The surface this binder covers runs from a helical face of the target across to a neighbouring strand, with a loop near the N-terminus at one side. The target is 3-hydroxyisobutyrate dehydrogenase MmsB from Burkholderiales, possibly a single domain of it, and the binder is a 124-residue nanobody. Every structure here is predicted and every binding outcome computed, with nothing measured.

Target sequence: MTYSETGLTSRHVAALAPIEDYLQGHITGKAEFMYKAFAADARIVSFRDGKLHSLTVEEFTSARCPGHPAADEAQRKRLITQFDVVGNAGVAKVVLEYPGVTFTDYMTLLEIDGVWKIVNKTFSAAPR

Starting nanobody: QVQLVESGGGLVQAGDSLRVSCAGSGFTTIILGMGWFRQAPGKEREFVASISVSGRTNYADSVRGRFTISRDNAESMMYLQMNSLKPEDTAVYYCAASRYYGRGNANEDDYDYWGQGTQVTVSS

Structure prediction before any mutation:
């Protein structure tokens, strides 16, 4: 009896590319990776302190991309805990385990003109 | 349970080529990094090569240009093509996998899962 665990097809790998660019953006602190990862009109959204926050990619990179790695980069862990692709659409759950805080990112993805992009990031931060 | 099983090791002569394989199963999350490490008798285990889910590679200086790592995500396979083998390459070769995305994946502490190893012996 042969059982094949679901491997990543070439479409799944293609759809992971913007997520890898996003992770490189956080590792390096370089905005260029974030511009590769996100669609131009994407939003980065959270609800905190009783207020909905919605950032453009430019606002997000200005806040999060200092051009260099964080001082504690060696202690930062990043993984993808859920991922699915149907046709030209996808979803991912990305977990950023940083000292003192865990970020959980819910990403939506589209294939736009043959290129996969993150079109929305909705996230939560939990102190540790 | 996640399992990694190496195969393809053996005895070869200096200058020969050999390909070792790693078959993965039981993954319940995306494996963002895979790598090869090796351990010669009496030495610490050392990094050989790593590959990300998208195919980004990193190599130890001692093997760069001679070894090529590759990955077949659909089949959950990883390979190490070893060319121009030297007696110094004699070691047990271990495959490893990480749930975590890393900057070069050269640190063995970054890997969650390990195989049992396959022996590669290069005679002069």
């Amino acid at each position: 009896m042969t059982y094949s665990e679901t491997g990543l097809t070439s479409r799944h790998v293609a759809a992971l590319a913007p997520i890898e660019d996003y992770l490189q953006g956080h590792i390096t602190g370089k905005a260029e990776f974030m511009y590769k990862a996100f669609a131009a009109d994407a939003r980065i959204v959270s609800f905190r302190d009783g207020k909905l926050h919605s950032l453009t990619v430019e606002e997000f990179t200005s806040a999060r991309c200092p051009g260099h790695p964080a001082a504690d980069e060696a202690q930062r862990k990043r993984l993808i805990t859920q991922f699915d692709v149907v046709g030209n659409a996808g979803v991912a759950k990305v977990v950023l385990e940083y000292p003192g805080v865990t970020f959980t990112d819910y990403m939506t993805l589209l294939e736009i003109d043959g290129v996969w992009k993150i079109v929305n990031k909705t996230f939560s931060a939990a102190p540790r | 349970q996640v399992q990694l099983v190496e195969s393809g090791g053996g005895l070869v002569q200096a200058g020969d080529s050999l390909r070792v394989s790693c078959a993965g199963s039981g993954f319940t999350t995306i494996i963002l990094g895979m790598g090869w490490f090796r351990q010669a008798p009496g030495k610490e285990r050392e990094f050989v090569a790593s590959i990300s889910v998208s195919g980004r590679t990193n190599y130890a200086d001692s093997v760069r240009g001679r070894f090529t790592i590759s990955r077949d995500n659909a089949e959950s396979m990883m390979y190490l093509q070893m060319n121009s083998l030297k007696p110094e390459d004699t070691a047990v070769y271990y495959c490893a996998a990480s749930r975590y995305y890393g900057r070069g994946n050269a640190n063995e502490d970054d890997y969650d899962y390990w195989g049992q190893g396959t022996q590669v012996t290069v005679s002069s």

Numbering runs sequentially along each chain, without an antibody scheme, and residues belong to the binder unless marked as the target's. At the start, I30 and L32 in CDR1 lie against hydrophobic target side chains, CDR2 faces the helix around target E20, and Y100 and Y101 in CDR3 span strand and helix. Framework residues N73 and A74 make backbone hydrogen bonds with target L8. Each design is built on the best one so far, called the template, and compared with it.

The S54T/R99Y/G102T/D109E design is predicted to outperform the starting template. T54 keeps a hydrogen bond to target E20 and, though the backbone bond goes, adds packing against target L16 and E20. Threonine's extra methyl group is a plausible source of the gain, since positions 99 and 102 only graze the target and 109 stays clear, but no substitution is tested alone. All four are carried forward.

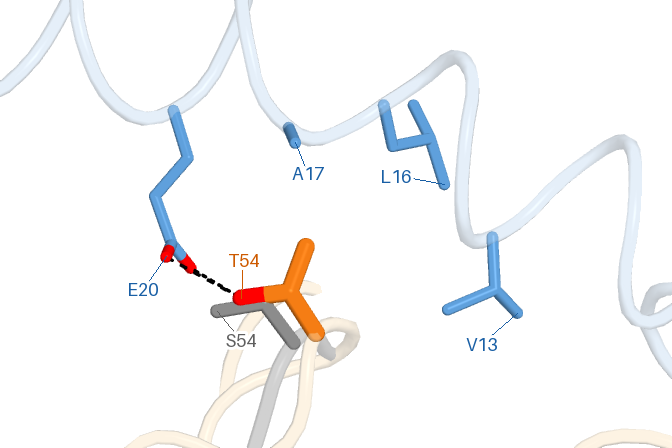
S54T beside target L16 and E20, with the old side chain in gray, the new one in orange and target residues in blue. Each close-up shows one of several predicted models, with close polar atoms joined by dashes; the text follows the consensus of the predictions, so the two can differ.

When G26S/R56I is introduced into the template, predicted binding weakens. Isoleucine rests against target E20 as arginine did, but offers that acid no positive charge. S26 loses glycine's backbone hydrogen bond to target E5, and the bond between N73 and target L8 also goes, suggesting a shift along the target's loop.

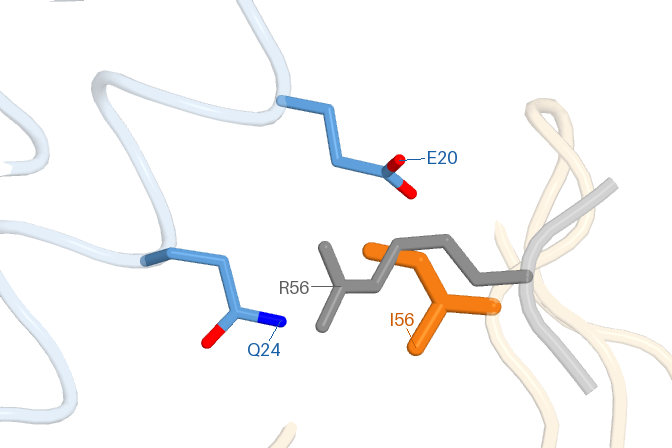
R56I with target E20 and Q24.

The G26L/I31Y/S52T/Y100N change badly hurts modelled binding. No reliable pose emerges, so only the old contacts can be read: G26 bonds to target E5, S52 bonds to target E20, and Y100 lies on target K77 and L79, while I31 has no steady partner. Disturbing any of those contacts could contribute.

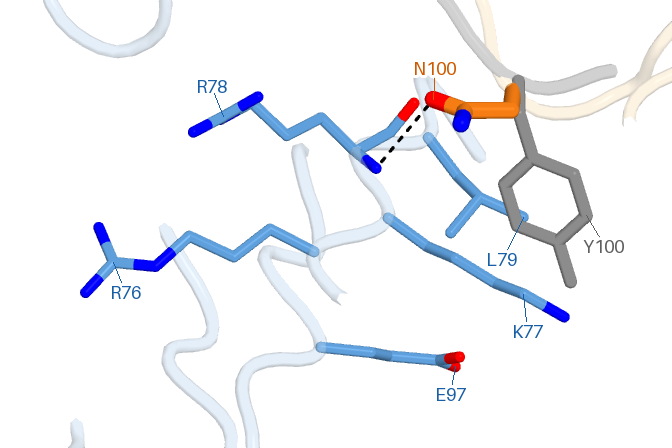
Y100N with target K77, L79 and E97.

The T29D variant's predicted affinity stays about level with the template's. Threonine's hydrogen bond to the backbone of target I80 gives way to glancing contact with target Y3, I80 and T81. That bond therefore seems dispensable, although the template keeps T29.

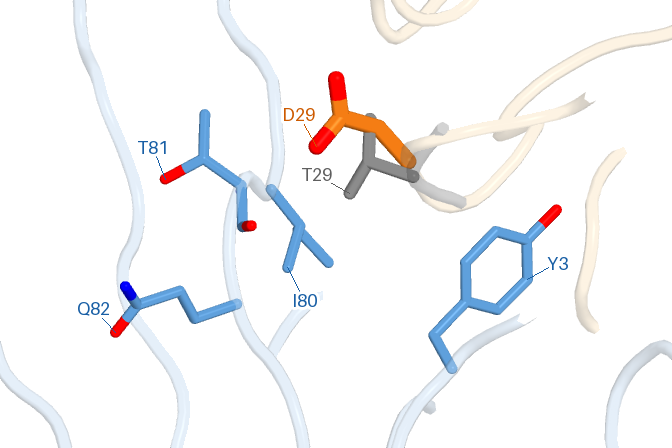
T29D near target Y3, I80 and T81.

Set against the template, I30V/Y99E/Y101S/T102V is predicted to underperform by a wide margin. Y101 lies across target E20, L23, Q24 and I27 and hydrogen-bonds to that glutamine, whereas serine keeps only target L23 and the backbone bond to target R78. The shorter V30 no longer reaches target L16 or F83, and T29 and L32 also lose contacts. Positions 99 and 102 remain peripheral, so lost packing at 30 and 101 is the likeliest cause.

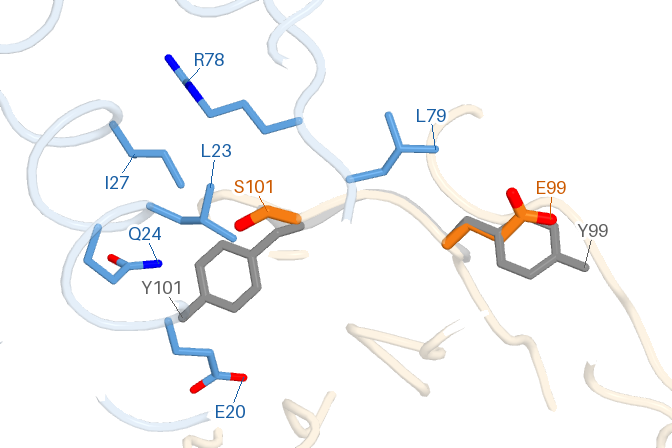
Y101S and Y99E with target E20, L23, Q24, I27, R78 and L79.

With T28V/T29M/Y100E/Y101H in the template, computed binding is weakened. H101 preserves the bonds to target Q24 and R78, but its smaller ring covers less helix, and both E100 and L32 lose hold of target L79. M29 trades a hydrogen bond for packing on target T81, while position 28 stays marginal. Shrinking the two aromatic contacts probably matters most.

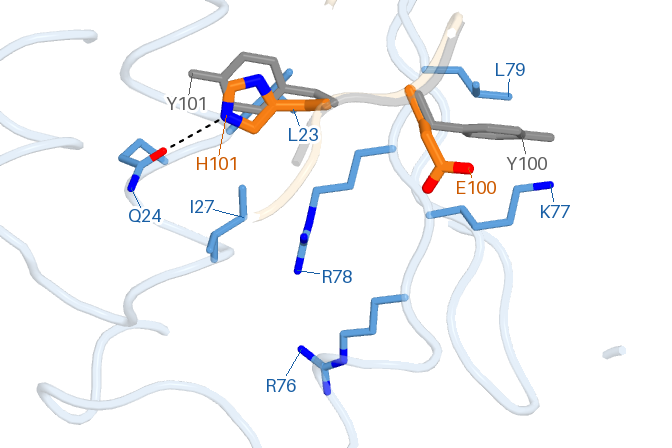
Y101H and Y100E with target L23, Q24, I27, K77 and L79.

The L32V/Y100F change is expected to hurt binding severely. V32 still meets target I80 but falls short of target L79, while F100 retains tyrosine's packing on target K77 and L79. This points toward leucine's length, though the missing hydroxyl cannot be excluded and the contacts hardly explain so large a drop.

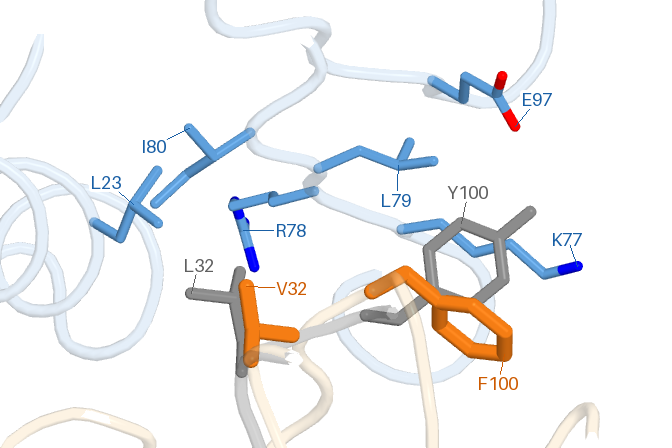
Y100F and L32V with target K77, L79, I80 and E97.

The Y100R/A106D variant's computed affinity sinks below the template's. R100 gives up target L79 and brings a positive charge close to target K77, where repulsion is likely. Y99 picks up contact with target L79, apparently too little compensation, and position 106 remains off the interface.

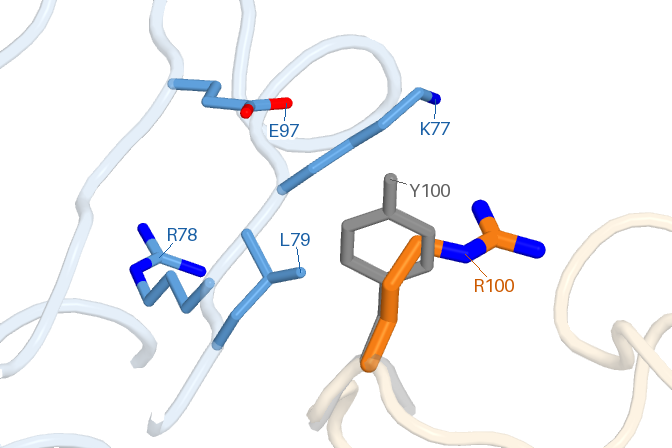
Y100R among target K77, R78, L79 and E97.

The I30Q/S52M/V53L/Y99F design falls far short of the template in prediction. It cannot be placed on the target with confidence. Glutamine puts a polar group where I30 nestles among target Y3, L16, I80 and F83, and methionine removes the hydroxyl that bonds to target E20. Either could be costly, as could extra bulk where V53 meets target L16.

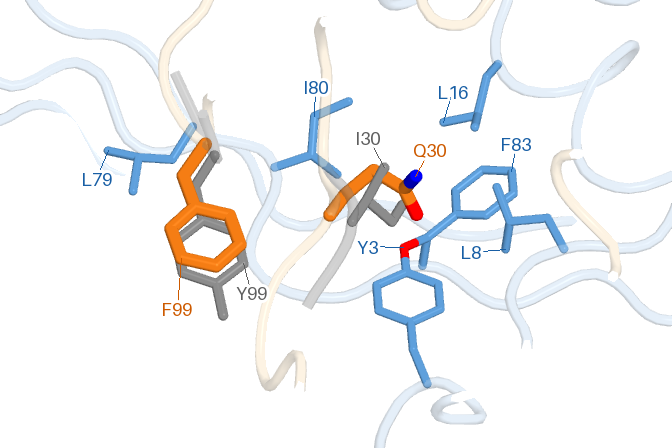
I30Q and Y99F with target Y3, L16, L79, I80 and F83.

When R103G enters the template, predicted binding improves. Arginine's packing on target I27 dwindles to a light touch on target Q24 and I27, but Y100 gains a hydrogen bond to target E97. Glycine may let CDR3 settle more favorably, so removing a side chain can benefit a neighbour. G103 is carried forward.

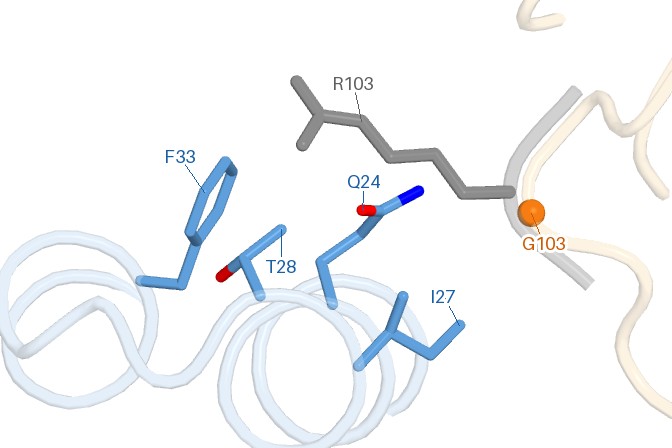
R103G near target Q24, I27 and F33.

The F27K/S52N/T54K/G103Y change sharply hurts computed binding. There is no dependable pose to inspect. In the template, S52 and T54 both hydrogen-bond to target E20, while F27 and G103 only brush the surface. Lysine might seem a good partner for an acid, but it may be too long for threonine's place; the four effects cannot be separated.

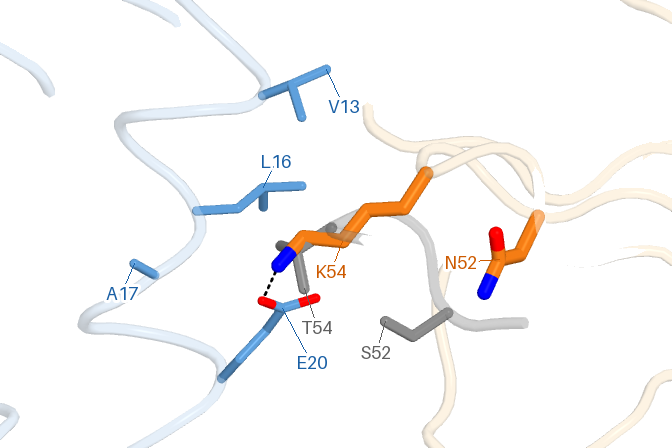
T54K and S52N with target L16, A17 and E20.

The F27Y/T29L variant's predicted affinity rises above the template's. L29 exchanges the hydrogen bond to the backbone of target I80 for packing against target T81, and Y27 skims target Y3 as well as E5. I30 slips off target I80. The new nonpolar contact may outweigh these losses, though either substitution could be responsible. Both join the template.

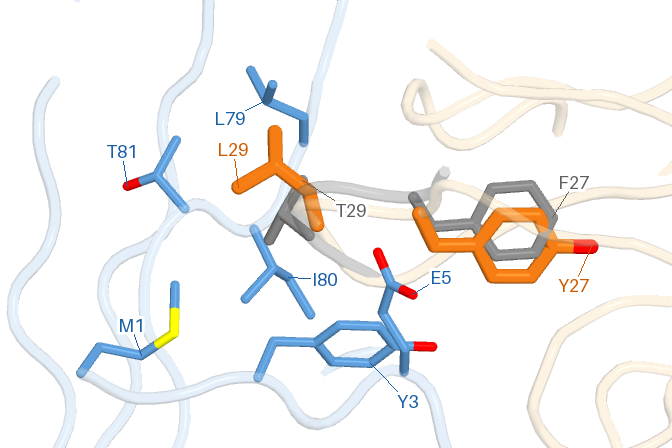
T29L and F27Y with target Y3, E5, I80 and T81.

Compared with this template, Y27F/T28I/L29V/S52N is predicted to underperform greatly. V29 is too short to keep firm contact with target T81, and packing on target R78 passes from Y100 to Y101. N52 still bonds to target E20, and positions 27 and 28 stay at the fringe. These modest shifts do not fully account for the loss.

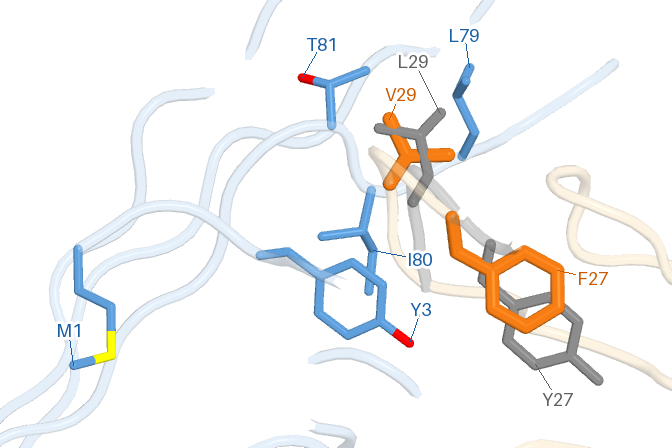
L29V and Y27F with target Y3, I80 and T81.

Introducing Y99K weakens modelled binding. Lysine actually lies more closely against target L79 than tyrosine does, but Y100 loses its packing on target R78 and its bond to target E97. The added contact seems to come at the neighbour's expense.

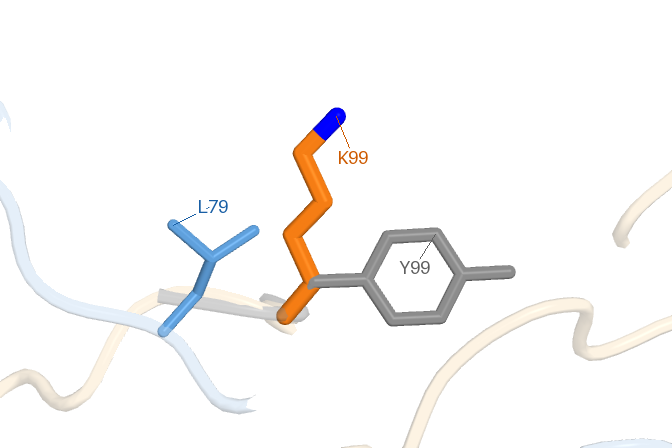
Y99K beside target L79.

The I30R/Y99F change is predicted to do binding serious harm. I30 sits among target Y3, L8, L16 and F83, whereas arginine finds no lasting contact. L29 also leaves target T81, and Y100 leaves target R78. With position 99 still peripheral, the likely problem is a long, charged side chain at a hydrophobic patch.

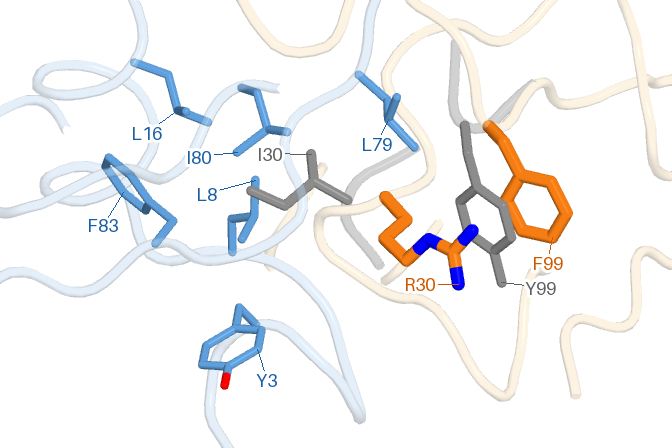
I30R and Y99F with target Y3, L8, L16, L79 and F83.

The L32W variant's expected affinity sinks far below the template's. Leucine touches target L79 and I80; tryptophan leaves the former and reaches target L16, I19, E20 and L23. Touching more residues need not mean a better fit, and the large ring may crowd the space between strand and helix.

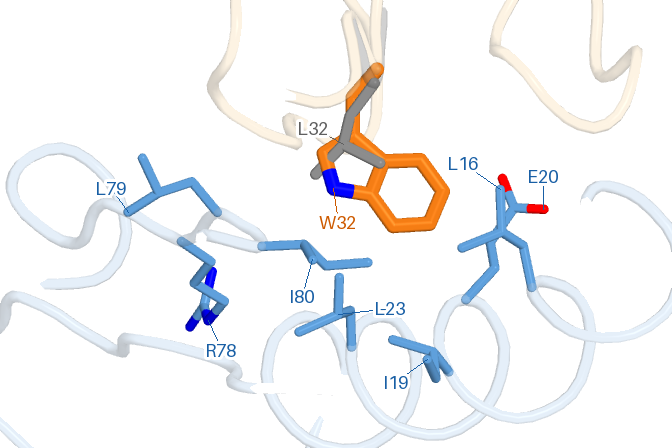
L32W among target L16, I19, E20, L23, L79 and I80.

The Y101K/G103D design heavily underperforms the template in prediction. K101 abandons tyrosine's packing along the helix and its hydrogen bonds to target E20, Q24 and R78, merely grazing target E73, A74 and R76. D103 makes little contact, and L32, R56 and Y100 each lose a partner despite a few gains elsewhere. Losing the ring that links helix and strand is the probable cause.

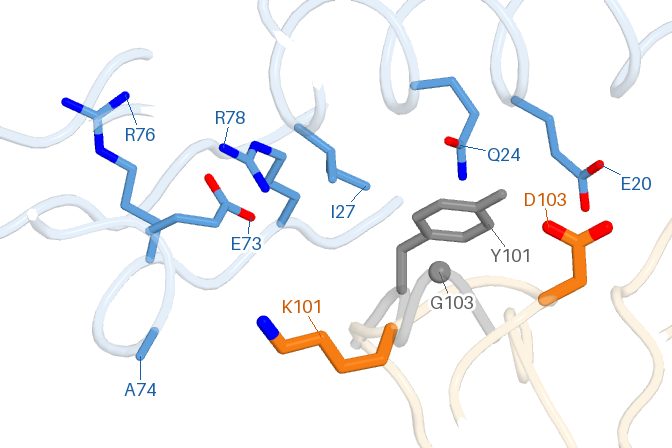
Y101K and G103D with target E20, Q24, I27, E73, R76 and R78.

The best design overall carries F27Y/T29L/S54T/R99Y/G102T/R103G/D109E. It is predicted to bind far better than the starting nanobody, with a confidently modelled interface.

Final nanobody: QVQLVESGGGLVQAGDSLRVSCAGSGYTLIILGMGWFRQAPGKEREFVASISVTGRTNYADSVRGRFTISRDNAESMMYLQMNSLKPEDTAVYYCAASYYYTGGNANEEDYDYWGQGTQVTVSS

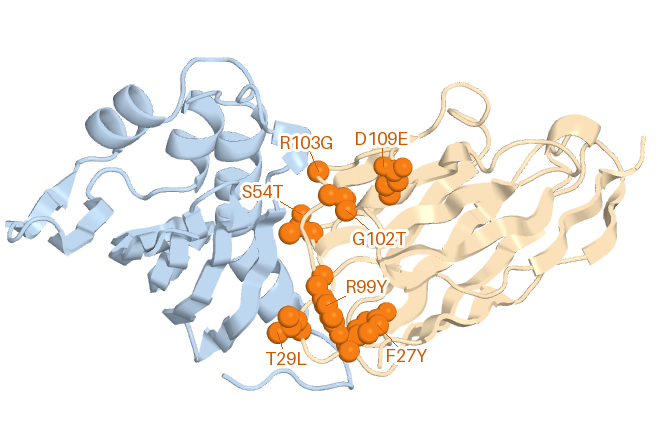
The final complex, with the target in pale blue, the binder in pale orange and side chains that differ from the start as orange spheres.

The predictions favor medium-sized aliphatic side chains in CDR1: isoleucine at 30 for the patch around target L16 and F83, leucine at 32 for target L79 and I80, and probably leucine at 29 for target T81. In CDR2 they favor small hydroxyl-bearing residues at 52 and 54 around target E20, with V53 on target L16 and R56 forming salt bridges to target E20 and D21. In CDR3 they favor tyrosines at 100 and 101, whose rings pack while their hydroxyls can hydrogen-bond, and glycine over arginine at 103. The backbone bonds from N73 and A74 to target L8 complete the interface.

The predictions argue directly against tryptophan at 32 and lysine at 99. Less certainly, because the substitutions come in groups, they disfavor polar or charged residues at 30, shorter ones at 30 or 32, larger ones at 26 or 52, and replacing the tyrosine at 100 or 101.